Nanobody design against a bacterial 5-formyltetrahydrofolate cyclo-ligase

A glutamate on a helix, beside the strand near the C-terminus, marks this site on a bacterial 5-formyltetrahydrofolate cyclo-ligase. All structures and outcomes here are computational predictions, and none has been measured in an experiment.

Target sequence: MVKNKIRKSLLEQGRFLPKDFFDKYNQKIQETALNEIDLVSSKNNLLYFPYKREVKLNLLINEINSNSNNIYMPRIFSDMKMKFNLLSEDSVLKTNRYGIKEIDSPKYLEPSLFNTMFIPLVGVDKYGYRLGYGEGYFDRALEGIRLLKTKPLIVGMGFDYQVINEEFGMEHDMQYDIVITETRILSYL

Starting nanobody: EVQLQASGGGLVQAGGSLRLSCAASGRTGGLLTMAWFRQAPGKEREFVTAINLLSDRTSYTDSVKGRFTISRDNAKNTVYLEMNSLKPEDTAVYYCATTNEYPRDGSLFGNADYYWGQGTQVTVSS

Numbering is sequential along each chain, with no antibody scheme, and all mutations are in the nanobody. The glutamate is target Glu36, initially engaged by Asn52, Ser55 and Arg57 of CDR2. The target strand runs from Arg184 to Ser187. CDR3 lies along it through backbone hydrogen bonds, while CDR1 meets its end and the tail, Tyr188 and Leu189.

The variant G29S+L54I+R57Y+E101Q is expected to be a weaker binder than the start. It removes two salt bridges, from binder Arg57 to target Glu36 and from binder Glu101 to target Arg184, which may account for the result. The model cannot place it reliably, so its new contacts are unknown.

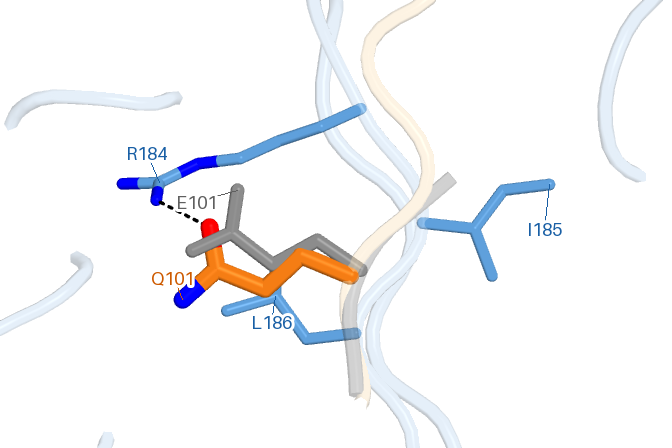
E101Q beside target Arg184, Ile185 and Leu186, with the old side chain gray, the new one orange and target residues blue. The close-ups each come from a single predicted structure, whose polar contacts are dashed; a bond that most other predictions lack is treated as absent in the text.

With N52L+S55I, predicted binding is reduced and the pose is uncertain. Both original CDR2 side chains hydrogen bond to target Glu36. Their hydrocarbon replacements cannot, and probably suit a carboxylate poorly.

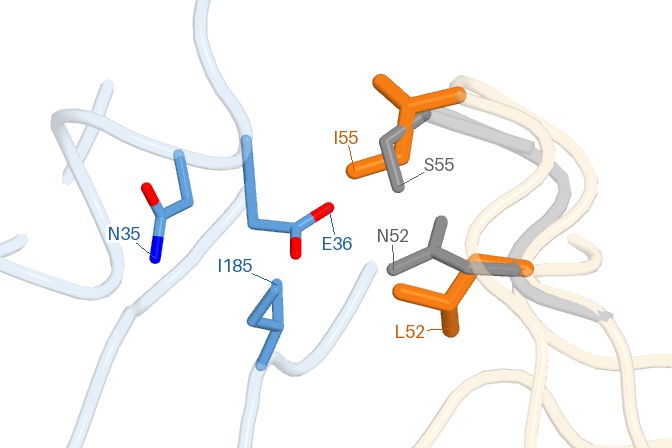
N52L+S55I laid onto the earlier design's pose, near target Asn35, Glu36 and Ile185.

L32V+E101D+R104A+D113W is disfavored by the calculation, which finds no dependable pose. It shortens binder Leu32, which rests on target Ile185 and Ser187, and the acid that pairs with target Arg184. It also removes the binder Arg104 side chain from beside target Lys28 and Thr32. No single cause can be picked out.

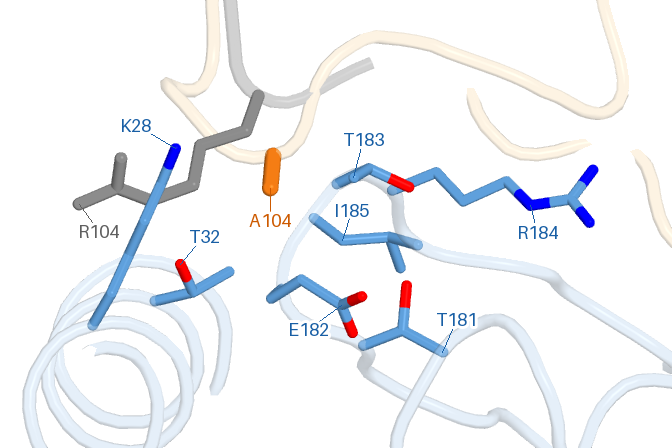
R104A among target Lys28, Thr32 and Thr183.

G29P+L32P+N52L+D113Y is expected to bind more weakly, with no settled placement. Two prolines could distort CDR1, where Leu32 covers target Ile185 and Ser187, and leucine again gives up the hydrogen bond from binder Asn52 to target Glu36.

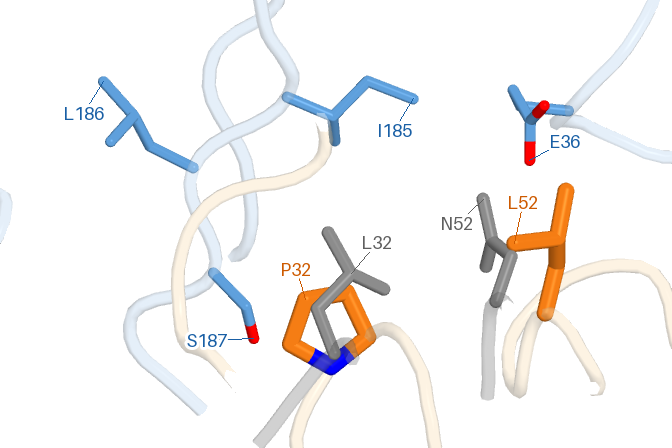
L32P+N52L near target Glu36, Ile185 and Ser187.

N52Y alone reduces predicted binding and leaves the pose unresolved. The compact asparagine hydrogen bonds to target Glu36. Tyrosine can also donate a hydrogen bond, but its ring may not fit this part of CDR2.

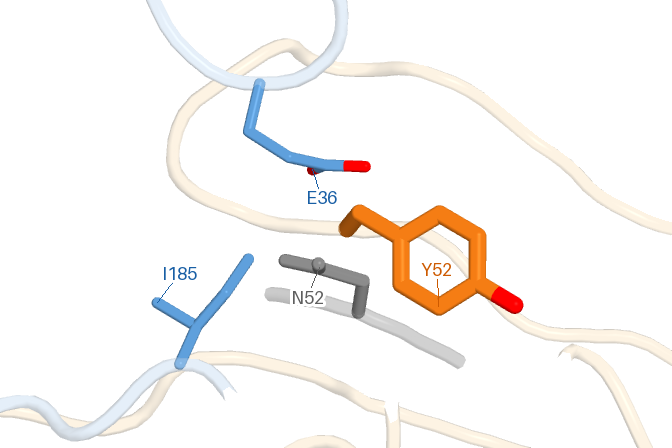
N52Y near target Glu36 and Ile185.

G29S+Y102K is expected to be a stronger binder and becomes the best design so far. In CDR1, Ser29 hydrogen bonds to the backbone of target Leu189, which glycine only grazed. In CDR3, Lys102 keeps the backbone bond to target Ile185, lies against that residue and forms a salt bridge with target Glu36. Binder Ser55 and Arg57 lose their bonds to that glutamate, and Arg57 turns to the backbone of target Asn35. Either mutation could supply the gain.

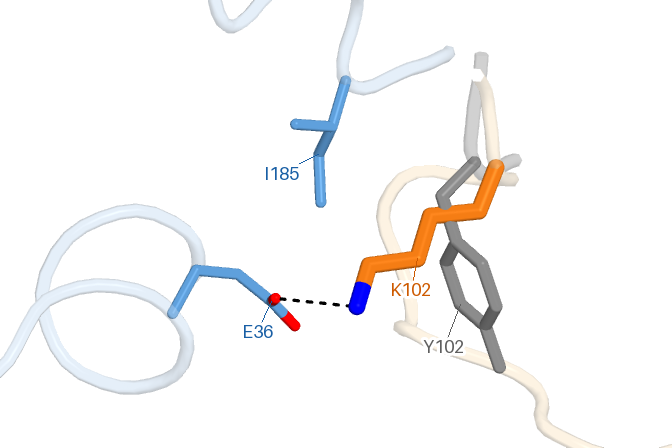
Y102K with target Glu36 and Ile185.

For L31V+L54I+R104S+G106R, predicted binding falls sharply and no reliable pose emerges. Binder Leu54 had been resting on target Ile178, and binder Arg104 on target Lys28, Thr32, Glu182 and Thr183. Serine cannot cover that surface, and replacing Gly106 may also strain CDR3.

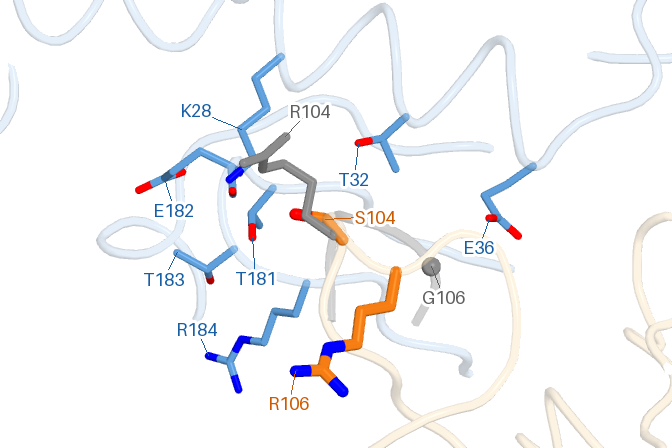
R104S+G106R near target Lys28, Thr32, Glu182 and Thr183.

E101A by itself is disfavored by the calculation, and its placement is uncertain. Binder Glu101 lies across target Arg184 and Leu186 and pairs with the arginine's charge. Alanine offers neither the reach nor the charge, which probably matters in this version of CDR3.

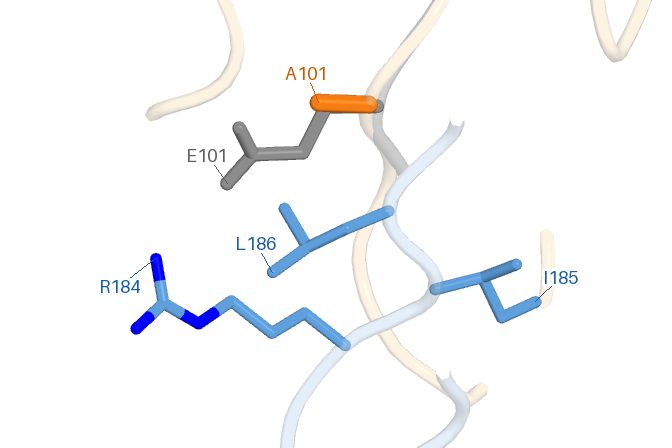
E101A facing target Arg184, Ile185 and Leu186.

S29G+N52E+S55K+R57Y is expected to be a much weaker binder and cannot be placed with confidence. It drops the serine that bonds to target Leu189 and the arginine that bonds to the backbone of target Leu34 and Asn35. It also puts an acid where binder Asn52 met target Glu36, a likely repulsion.

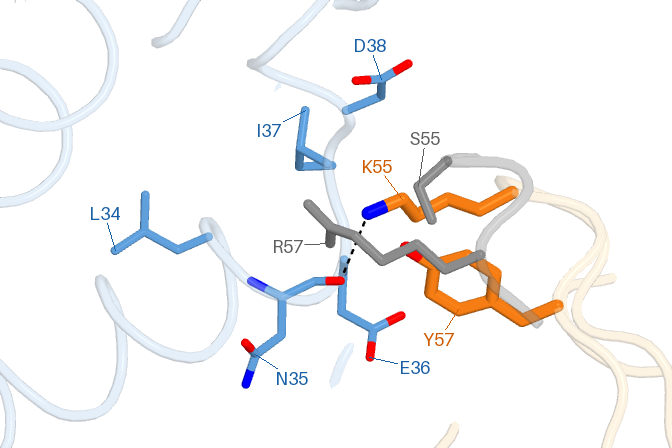
S55K+R57Y near target Leu34, Asn35, Glu36 and Asp38.

The calculation strongly disfavors S29Y+R57L+K102M+R104S, giving no trustworthy pose. Methionine cannot keep the salt bridge from position 102 to target Glu36, and the other mutations replace residues bonded to the backbone of target Leu189, Asn35 and Glu182. The losses may add up.

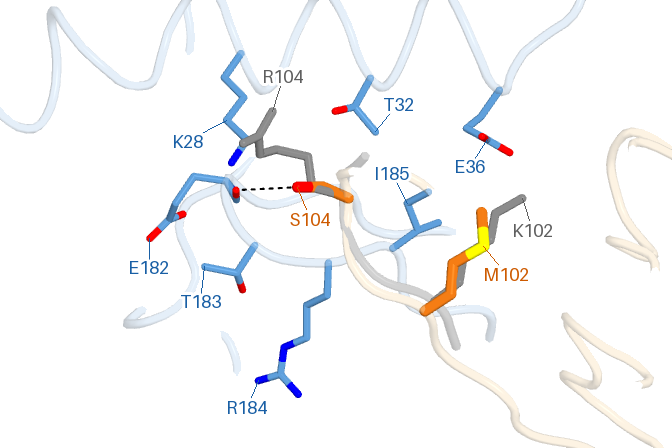
K102M+R104S near target Lys28, Glu36, Thr183 and Ile185.

With G30S+E101A+K102W+P103Y, predicted binding is improved, making this the best design so far. Binder Ser30 adds contact with target Tyr188 and a backbone bond to target Leu189. Ala101 and Trp102 give up their predecessors' salt bridges, though the backbone bond to target Ile185 survives. Binder Tyr103 now lies against target Arg184, which proline hardly reached. Elsewhere, binder Arg57 regains its salt bridge with target Glu36, and Asn52 lets go of it.

Since E101A was unfavorable alone, its companions appear to compensate, perhaps because the tyrosine ring takes over at the arginine's flat guanidinium group.

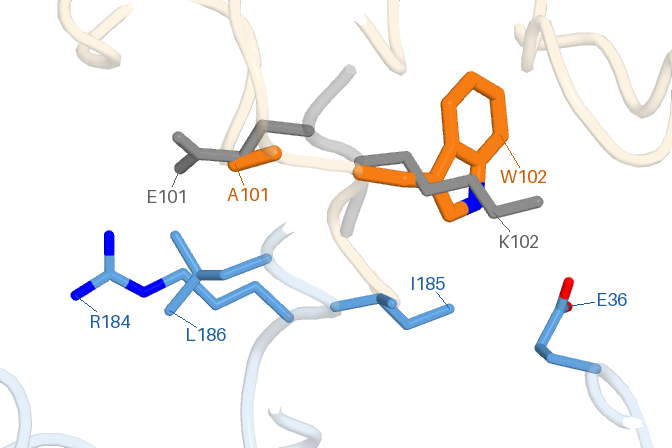
E101A+K102W with target Glu36, Arg184, Ile185 and Leu186.

S30R+S55W+R57F+Y103F is expected to bind far more weakly, and its pose is unclear. Phenylalanine at 57 cannot pair with target Glu36, and arginine may crowd the spot where binder Ser30 meets the target's tail. The smaller change at 103, facing target Arg184, cannot be judged separately.

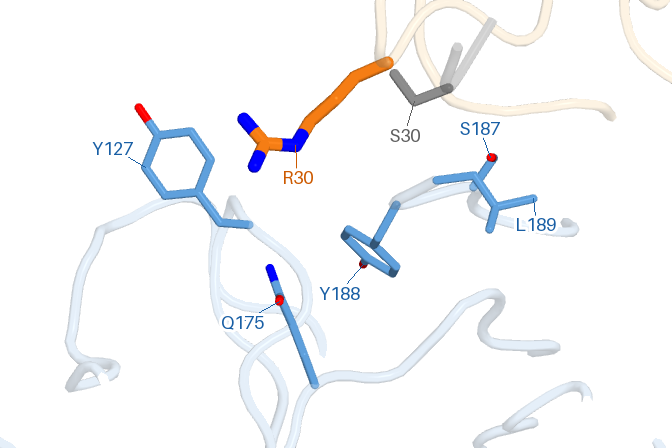
S30R near target Ser187, Tyr188 and Leu189.

R104P is favored by the calculation and is carried forward as the best design so far. The arginine hydrogen bonded to target Thr32 and to the backbone of target Lys28 and Thr183, whereas proline only brushes target Thr32, Thr183 and Arg184. The contacts do not explain the gain. Proline may stiffen CDR3 in a useful shape, which the alanine and serine tried earlier would not do.

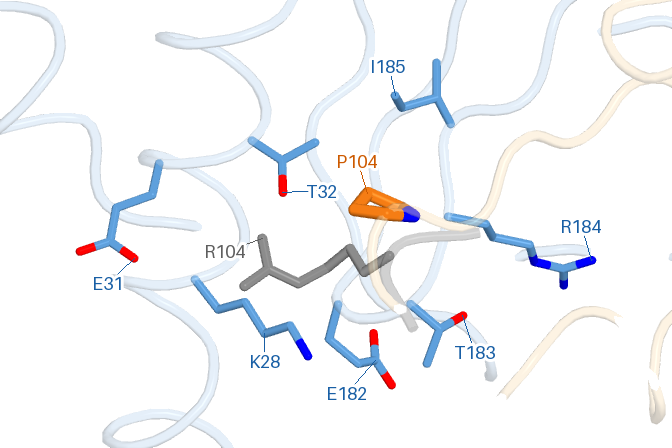
R104P near target Lys28, Thr32, Thr183 and Arg184.

T99S leaves predicted binding essentially unchanged and is not kept. Neither side chain makes steady contact with the target from this CDR3 position, consistent with the methyl group mattering little.

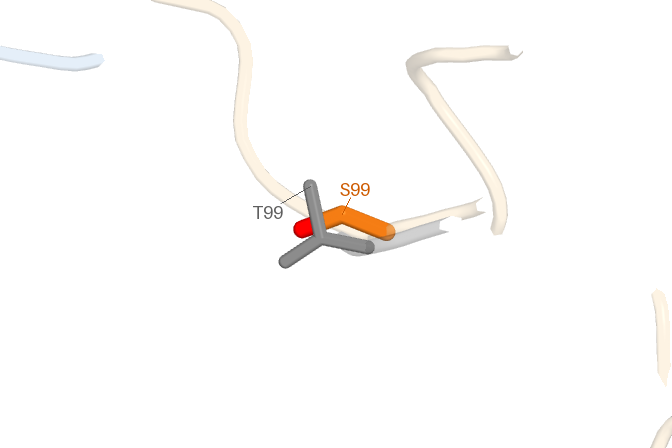
T99S, with no target residue close enough to be drawn.

N52S+S55G greatly reduces predicted binding, and the model finds no convincing pose. Neither CDR2 residue steadily touches the target in the best design so far, so lost contacts are no explanation. They may instead support the shape of the loop that presents Arg57.

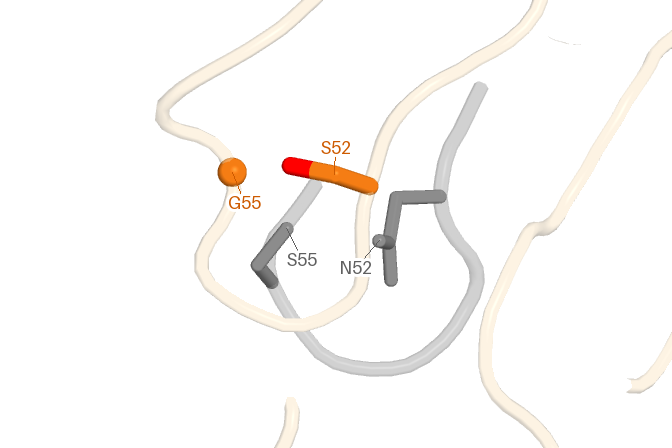
N52S+S55G, with no target residue close enough to be drawn.

S30G+Y103P+P104R+L108Y is expected to be a much weaker binder. Glycine keeps the CDR1 backbone bonds but loses target Tyr188, and neighboring Ser29 loses its bond to target Leu189. Pro103 scarcely reaches target Arg184, and Tyr108 gives up the leucine's contact with target Thr183. The restored binder Arg104 makes several bonds, including a salt bridge to target Glu31, but these apparently do not make up for the losses.

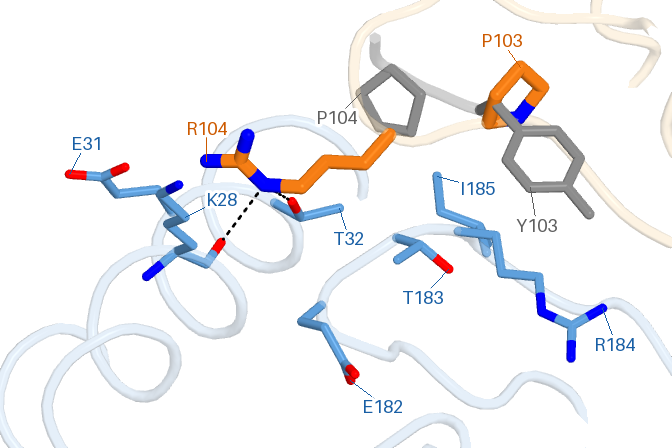
Y103P+P104R near target Lys28, Glu31, Thr32, Thr183 and Arg184.

The best design overall is G29S+G30S+E101A+Y102W+P103Y+R104P relative to the start. It is expected to be a much stronger binder, although confidence in its modelled interface is only moderate.

Final nanobody: EVQLQASGGGLVQAGGSLRLSCAASGRTSSLLTMAWFRQAPGKEREFVTAINLLSDRTSYTDSVKGRFTISRDNAKNTVYLEMNSLKPEDTAVYYCATTNAWYPDGSLFGNADYYWGQGTQVTVSS

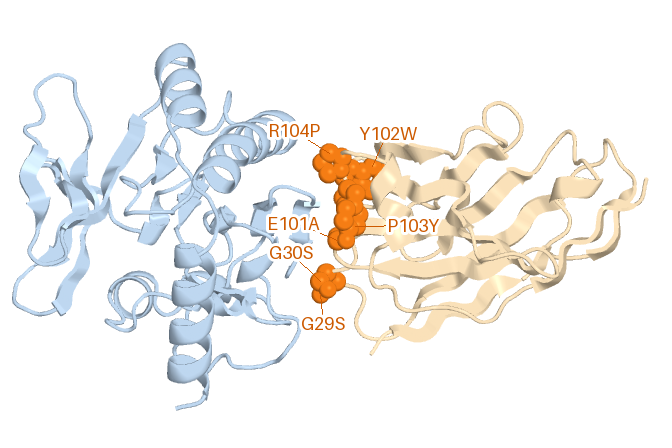
The final complex, with the target pale blue, the binder pale orange and side chains that differ from the start as orange spheres.

The predictions favor a binder that follows the target's C-terminal strand and tail with backbone hydrogen bonds: binder Asn100 to target Ser187, position 102 to target Ile185, and position 30 to target Ser187 and Leu189. The favored side chains are small serines at 29 and 30 by the tail, leucine at 32 over target Ile185, and leucine at 108 against target Thr183, though none was tested alone. Target Arg184 appears to want either an acid at 101 or an aromatic ring at 103. Target Glu36 has a positive partner in each successive best design, from Arg57 or Lys102. Proline at 104 is the only mutation shown to improve predicted binding by itself.

The calculations argue against replacing binder Asn52 or Ser55, putting hydrophobic or acidic side chains opposite target Glu36, bringing proline or bulky residues into CDR1, and trimming binder Glu101 without compensating changes nearby. Most of these warnings come from combined mutations with uncertain poses, so they apply more safely to regions than to single residues.